Target, a bacterial DUF4406 domain-containing protein (possibly just one domain of it): MGGCKIKERIYISGAITGTFDYIDRFAKAQKRLEEQGYSVINPVSVNSAMPNDTSYEEYMEMAFTMLGMCGSIYMLSGWEKSCGANREYGYALAKDKIIIMEEAE

Starting binder, a 120-residue nanobody: EVQLVESGGGLVQAGGSLRLSCAASGFTSGLKSMYWYRQAPGKEREWVAAINSSGYPAYADSVKGRFTISRDNSKNTVYLQMNSLKPEDTAVYYCNVIVRESGGGYDDYWGQGTQVTVSS

Modelled complex:
């Protein structure tokens, strides 16, 4: 019954707008996407292991590397307000990644 | 002139199949990802499927296993093979592309849509 499946890999992008509500929003999206069969890269989880002195540009370099590993990007609602998410969106368009939007409300 | 023209819609009984096409013309270079969306009466437009220029597909959960997206890059045409159709698939189906402008920025193009009606 077991078999090796190649899961579609997806990167979560969105605003980091406060203390910890963004952590929950990214985690909920990850759970939903995993339930749909995606292999998920959640940059909030990955970034949490970085030293305190990690710079914004270092985080963005990591983000582009992670996104480069994915065929798709999942844009959380409200992403338009985030500089980082907008840079990720532009990268996804330039690199022909499939863009999937979280439905608002 | 830039155009997206959908075709292949119609009336079909539940369990039936339809194949939609979207022909793109007037674009200066090869298109990147091409998208299918749908909108049922009284509902928000929702994403259905997408395919990048290399043929890598993605699907909304509600259509996985029933719909297959494909493309012919030589014709700038995207297809949606819809099998095991259900009444809830009834909608106007739209083709969509996002194109980088030569002067910077991005343009979002939509077709007129093609009606799909699935009777129970």
């Amino acid at each position: 019954m077991g078999g090796c499946k190649i899961k579609e890999r997806i990167y979560i992008s969105g605003a980091i707008t406060g203390t910890f509500d963004y952590i929950d929003r990214f985690a909920k999206a990850q759970k939903r996407l995993e339930e749909q069969g995606y292999s998920v890269i959640n940059p909030v989880s990955v970034n949490s292991a970085m030293p305190n002195d990690t710079s914004y540009e270092e985080y963005m370099e990591m983000a582009f590397t992670m996104l480069g590993m994915c065929g798709s990007i999942y844009m959380l609602s409200g992403w338009e307000k985030s500089c980082g998410a907008n840079r990720e969106y532009g990268y996804a368009l330039a690199k022909d990644k499939i863009i999937i939007m979280e439905e608002a409300e | 002139e830039v155009q997206l023209v959908e075709s292949g819609g119609g009336l079909v009984q539940a369990g039936g199949s339809l194949r939609l096409s979207c022909a793109a013309s007037g674009f200066t270079s090869g298109l990147k990802s091409m998208y299918w969306y749908r909108q049922a009466p009284g509902k928000e437009r929702e994403w259905v499927a997408a395919i990048n220029s290399s043929g890598y597909p993605a699907y909304a959960d509600s259509v996985k296993g029933r719909f297959t997206i494909s493309r012919d890059n030589s014709k700038n045409t995207v297809y949606l093979q819809m099998n095991s159709l259900k009444p809830e698939d009834t909608a106007v189906y739209y083709c969509n592309v996002i194109v980088r402008e030569s002067g910077g920025g991005y343009d979002d193009y939509w077709g007129q849509g093609t009606q799909v009606t699935v009777s129970s």

The site runs from a target helix (Tyr89 to Ala94) through a loop carrying Asp96 into a strand (Ile98 to Ile100), with Glu8, Gln36, Tyr38 and Gly71 nearby. Numbering is sequential along each chain, not an antibody scheme. All structures and outcomes here are computed predictions, not lab results. Each mutant is built on and compared with the reference, the best design so far, and changes always name binder residues.

The first mutant combines Y35H, N52E and Y106S. Binder Tyr35 hydrogen-bonds to the target's Ile99 backbone, Asn52 in CDR2 rests against target Asp96, and Tyr106 in CDR3 against target Leu93. The predicted verdict is greatly reduced binding, with no reliable pose. A shorter reach at 35, an acid beside Asp96 and a missing ring at 106 could all contribute.

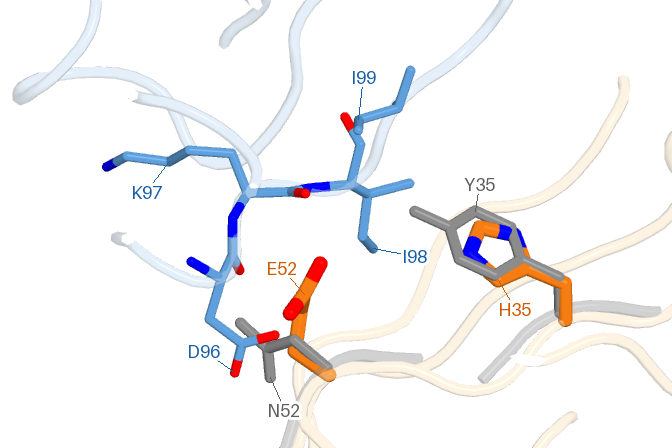
N52E and Y35H overlaid on the reference pose near target Asp96 to Ile99, with old side chains gray, new ones orange and target residues blue. Only one of the repeated predictions is pictured each time, with dashes for its possible hydrogen bonds; the discussion ignores those that don't recur across predictions.

I98L and Y106R replace CDR3 residues that both touch the target's Leu93. Following these changes, the complex shows impaired predicted binding. Binder Leu98 moves to target Ile99 and Arg106 to target Tyr89, while binder Lys32 and Asn52 also lose contacts. Uncovering the hydrophobic Leu93 is a plausible cost.

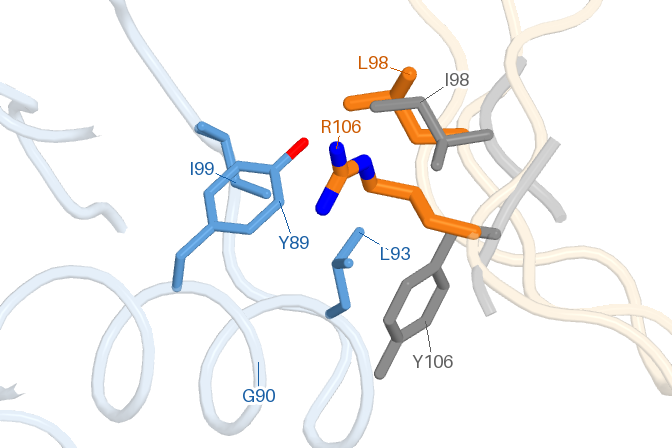
Y106R and I98L with target Tyr89, Gly90, Leu93 and Ile99.

S53T adds a methyl group to a CDR2 serine that hydrogen-bonds to target Asp96 through both backbone and side chain. This mutant shows sharply reduced predicted binding and cannot be placed with confidence. Threonine keeps the hydroxyl, so the contacts offer no clear explanation.

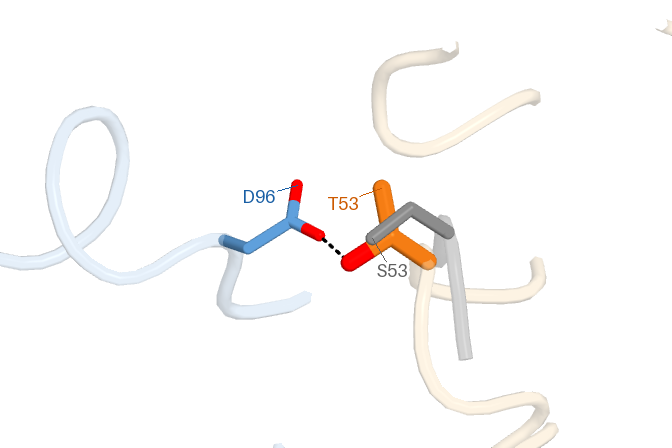
S53T beside target Asp96.

A58L enlarges a CDR2 alanine lying against the target's Ile98. The binder's predicted hold is stronger, and this becomes the reference. Leu58 keeps that contact and also reaches target Glu8 and Tyr38, probably filling space that alanine leaves empty. Binder Tyr106 picks up target Gly90, while Asn52 leaves Asp96.

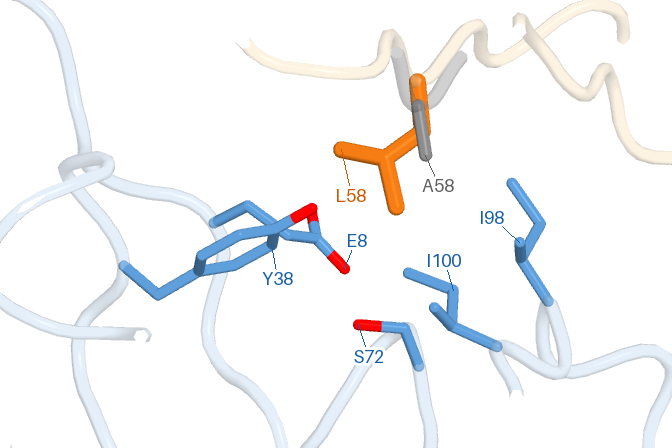
A58L among target Glu8, Tyr38, Ser72, Ile98 and Ile100.

Next come K32D, Y35F and S53Y. Lys32 in CDR1 hydrogen-bonds to the backbone of target Leu93 and Ala94 and lies against Asp96, Tyr35 bonds to Ile99, and Ser53 to Asp96. Against the reference, the computed outcome is strongly negative, with no dependable pose. Possible causes include an acid near Asp96, the lost hydroxyl at 35 and crowding at 53.

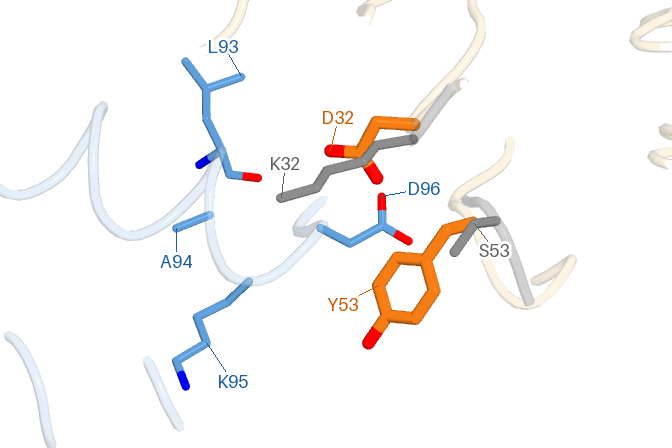
K32D and S53Y overlaid on the reference pose near target Leu93 to Asp96.

K32L and I98W alter the lysine at the end of the target helix and the binder isoleucine touching target Leu93. The verdict is much weaker predicted binding, and no pose is convincing. Leucine cannot make lysine's side-chain hydrogen bonds, and tryptophan may be too bulky, but the effects cannot be separated.

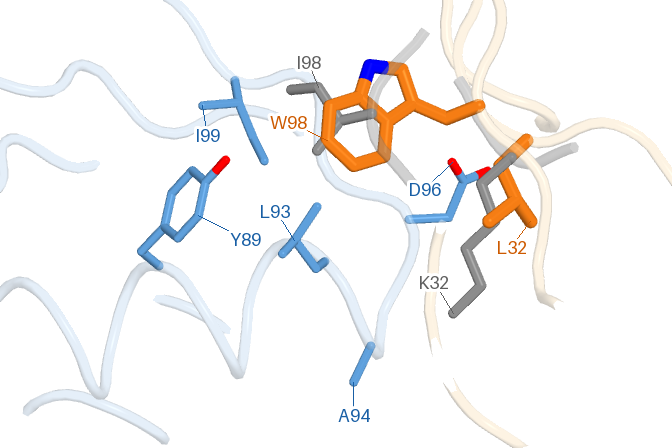
K32L and I98W with target Tyr89, Leu93, Ala94, Asp96 and Ile99.

N52D swaps an amide for a carboxylate at a residue now touching the target's Ile98. Following this change, modelled binding is severely impaired and the pose is uncertain. Since the size barely differs, the likely problem is negative charge near target Asp96, along with the loss of a hydrogen-bond donor.

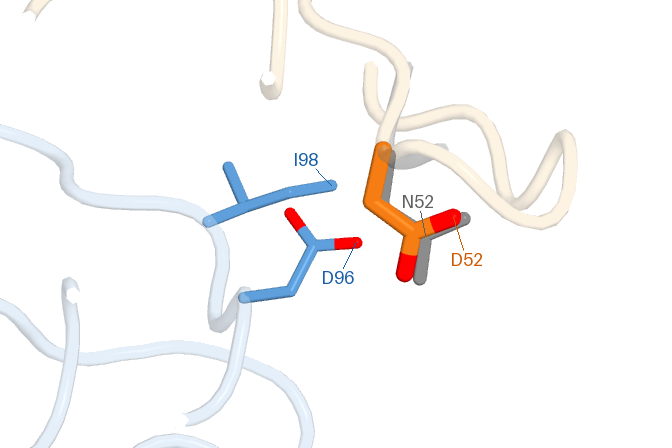
N52D overlaid on the reference pose beside target Asp96 and Ile98.

K32R, L58V and Y106L arrive together. Lys32 meets the target's helix end and Asp96, Leu58 covers target Glu8, Tyr38 and Ile98, and Tyr106 lies along target Tyr89, Gly90 and Leu93. The mutant shows far poorer predicted binding, without a trustworthy pose. The smaller side chains may give up packing, and arginine may not fit where lysine does.

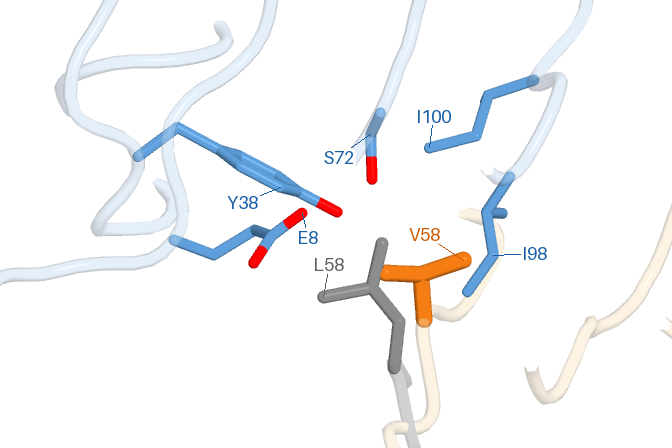
L58V among target Glu8, Tyr38, Ser72, Ile98 and Ile100.

S53T returns, now paired with P57A. Ser53 bonds to target Asp96, while its CDR2 neighbor Pro57 has no lasting target contact. The predicted hold is stronger, and both changes enter the reference. Thr53 keeps serine's hydrogen bonds and adds packing on Asp96, binder Asn52 bonds to the Asp96 backbone, and Ala57 just grazes target Ile98. Lys32 loses its bond to target Leu93. Because S53T alone did badly earlier, context evidently matters: removing the proline may let CDR2 accommodate threonine, though Leu58 is also present this time.

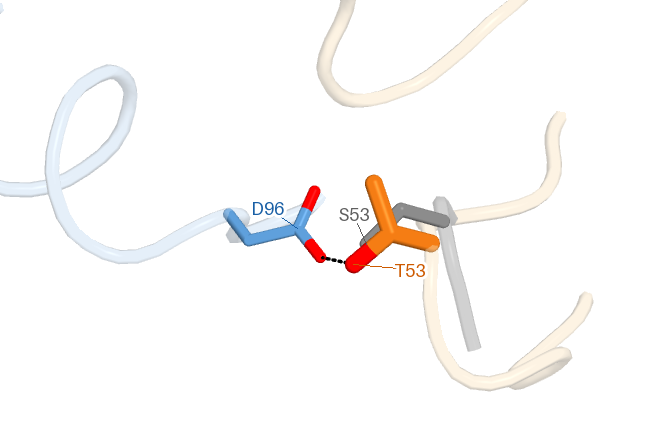
S53T beside target Asp96.

Y35H is tried alone, replacing the tyrosine that bonds to and packs against target Ile99. The computed outcome is heavily negative, and the binder finds no settled position. Histidine can hydrogen-bond, but is probably too short to reach the backbone as tyrosine's hydroxyl does.

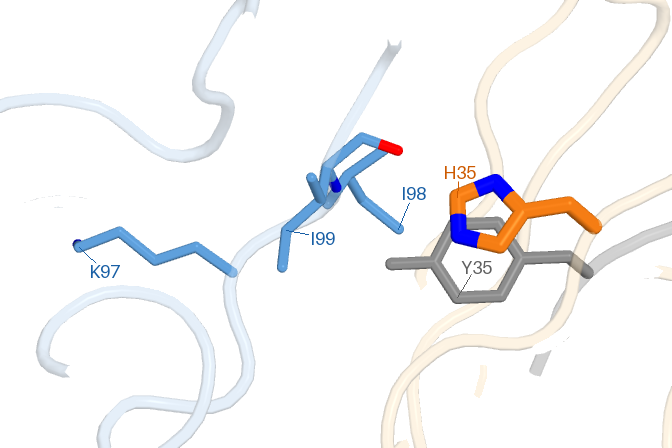
Y35H with target Lys97, Ile98 and Ile99.

N52W replaces the asparagine that now touches target Asp96 and bonds to its backbone. The predicted verdict is a large loss of binding, with no credible pose. An indole probably cannot fit this space or reproduce the amide's bond.

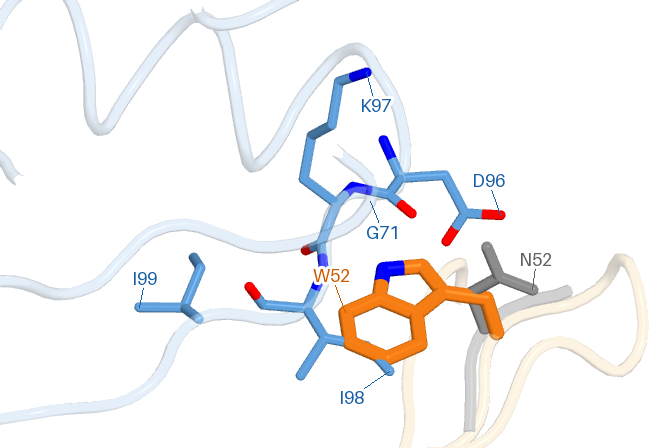
N52W overlaid on the reference pose near target Gly71 and Asp96 to Ile99.

Y56H changes a CDR2 tyrosine that hydrogen-bonds to target Glu8 and lies against Glu8, Gly71 and Ile98. Afterward, the complex shows essentially unchanged predicted binding, so the reference stays. His56 keeps the Glu8 contacts but drops the others, suggesting some tolerance at this position.

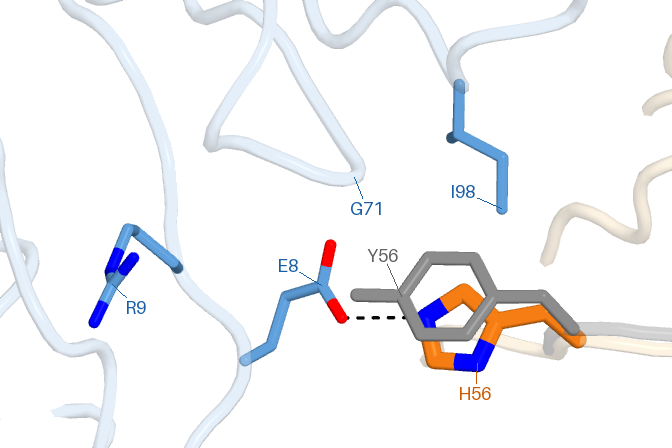
Y56H with target Glu8, Arg9, Gly71 and Ile98.

Another mutant carries G30P, S33Q and Y56L. In CDR1, Gly30 makes no consistent contact and Ser33 bonds to target Asp96; Tyr56 sits as just described. It shows improved predicted binding and becomes the reference. Gln33 bonds to the backbone of target Ala92, Leu93 and Lys97 and packs against Asp96 and Lys97, while Lys32 gives up its bond to Ala94. Leu56 retains tyrosine's packing without the hydrogen bond, and Pro30 stays clear of the target. Glutamine's longer reach is an attractive explanation, but no mutant isolates it.

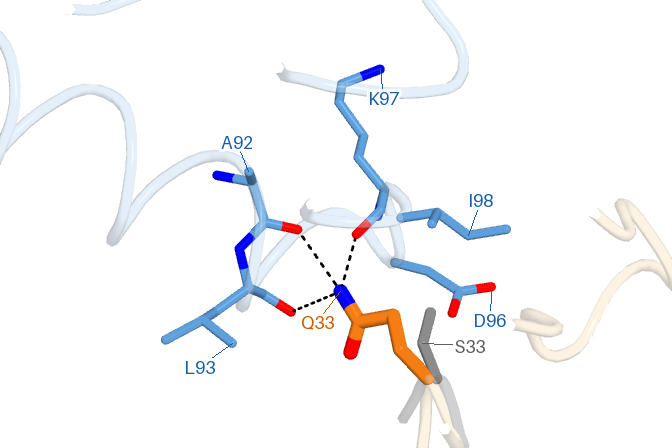
S33Q with target Ala92, Leu93, Asp96, Lys97 and Ile98.

Y35N puts a small amide in place of the tyrosine bonded to the target's Ile99 backbone. The binder's modelled hold is much weaker. Asn35 makes no stable contact, and Gln33 shifts toward target Ile99, abandoning Ala92 and Asp96. Glutamine seems to cover the vacancy at the expense of its own contacts.

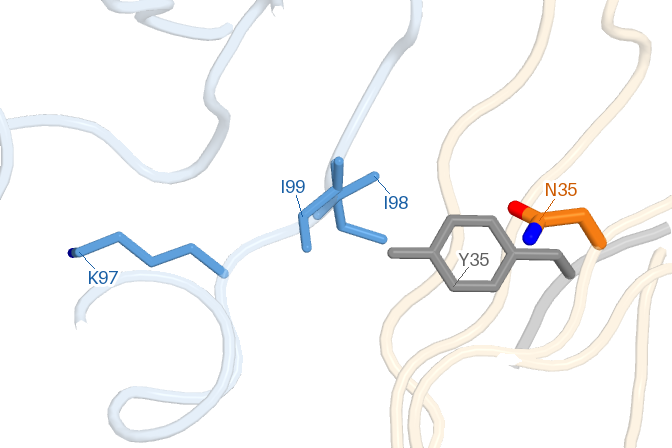
Y35N with target Lys97, Ile98 and Ile99.

T53E replaces the threonine that bonds to and packs against target Asp96. The computed outcome is about flat, and the change is not kept. Glu53 retains the backbone hydrogen bond but brings like charges together, while binder Ser54 adds a backbone bond to Asp96. That new bond may offset the repulsion.

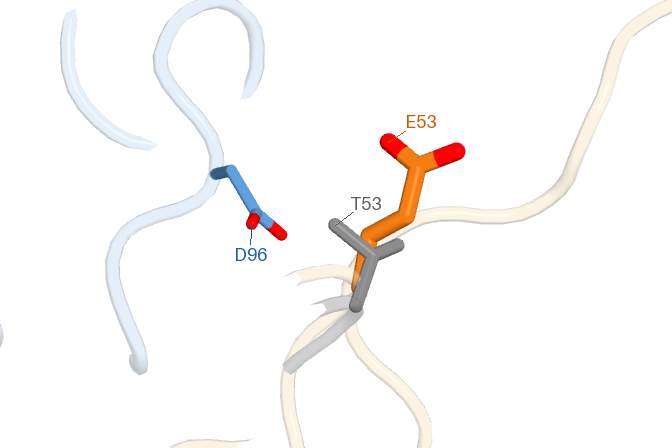
T53E beside target Asp96.

Y35W, T53V and L56A alter the binder's contacts with target Ile99, with Asp96, and with the Glu8, Gly71 and Ile98 patch, respectively. The verdict is drastically reduced predicted binding, with the placement unresolved. Losing tyrosine's hydroxyl may be enough, although valine also lacks a hydroxyl and alanine offers little packing.

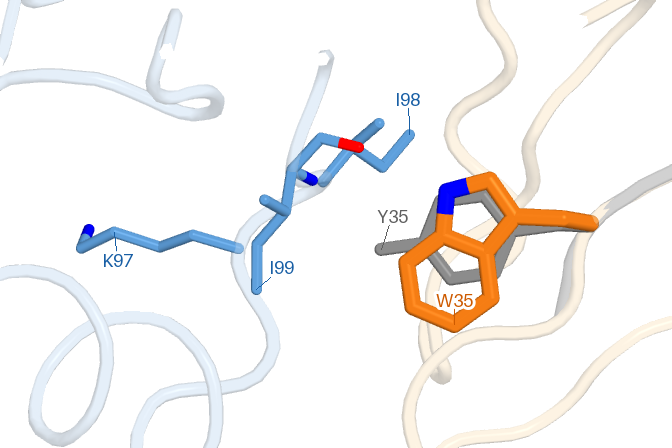
Y35W overlaid on the reference pose near target Lys97, Ile98 and Ile99.

Y35K puts a flexible, charged side chain where tyrosine bonds to the target's Ile99 backbone. Following this change, predicted binding is badly impaired and no firm pose emerges. Lysine has length and a donor, but probably cannot stand in for a rigid, neutral ring beside this hydrophobic strand.

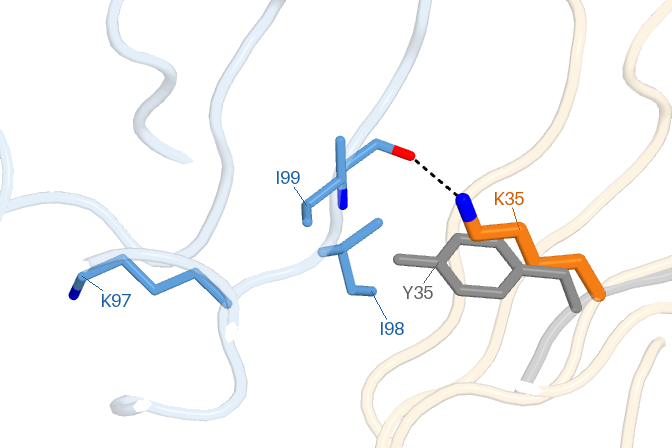
Y35K with target Lys97, Ile98 and Ile99.

The best design carries G30P, S33Q, S53T, Y56L, P57A and A58L. It has a confidently modelled interface and is predicted to bind far better than the start.

Its sequence: EVQLVESGGGLVQAGGSLRLSCAASGFTSPLKQMYWYRQAPGKEREWVAAINTSGLALYADSVKGRFTISRDNSKNTVYLQMNSLKPEDTAVYYCNVIVRESGGGYDDYWGQGTQVTVSS

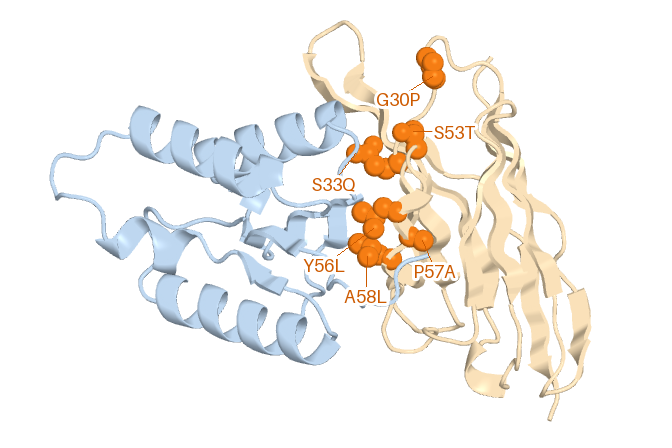
The final complex, with the target pale blue, the binder pale orange and side chains that differ from the start as orange spheres.

For this target, the predictions favor hydrogen bonds to exposed backbone, flanked by hydrophobic packing. Keep binder Tyr35 for the target's Ile99 backbone, since every mutant replacing it does far worse. Around target Asp96, they favor a small neutral amide at binder 52, Gln33 in the combination tested, and serine or threonine at 53, with threonine succeeding only alongside Ala57 and Leu58. Over target Ile98, they favor leucine at 58, while 56 accepts leucine, tyrosine or histidine. Binder Lys32, Ile98 and Tyr106 cover the target helix and are worth keeping, though none is tested alone. Avoid acids or bulk at 52, and avoid uncovering target Leu93. Charge penalties appear to be local, as glutamate at 53 is tolerated without a predicted gain.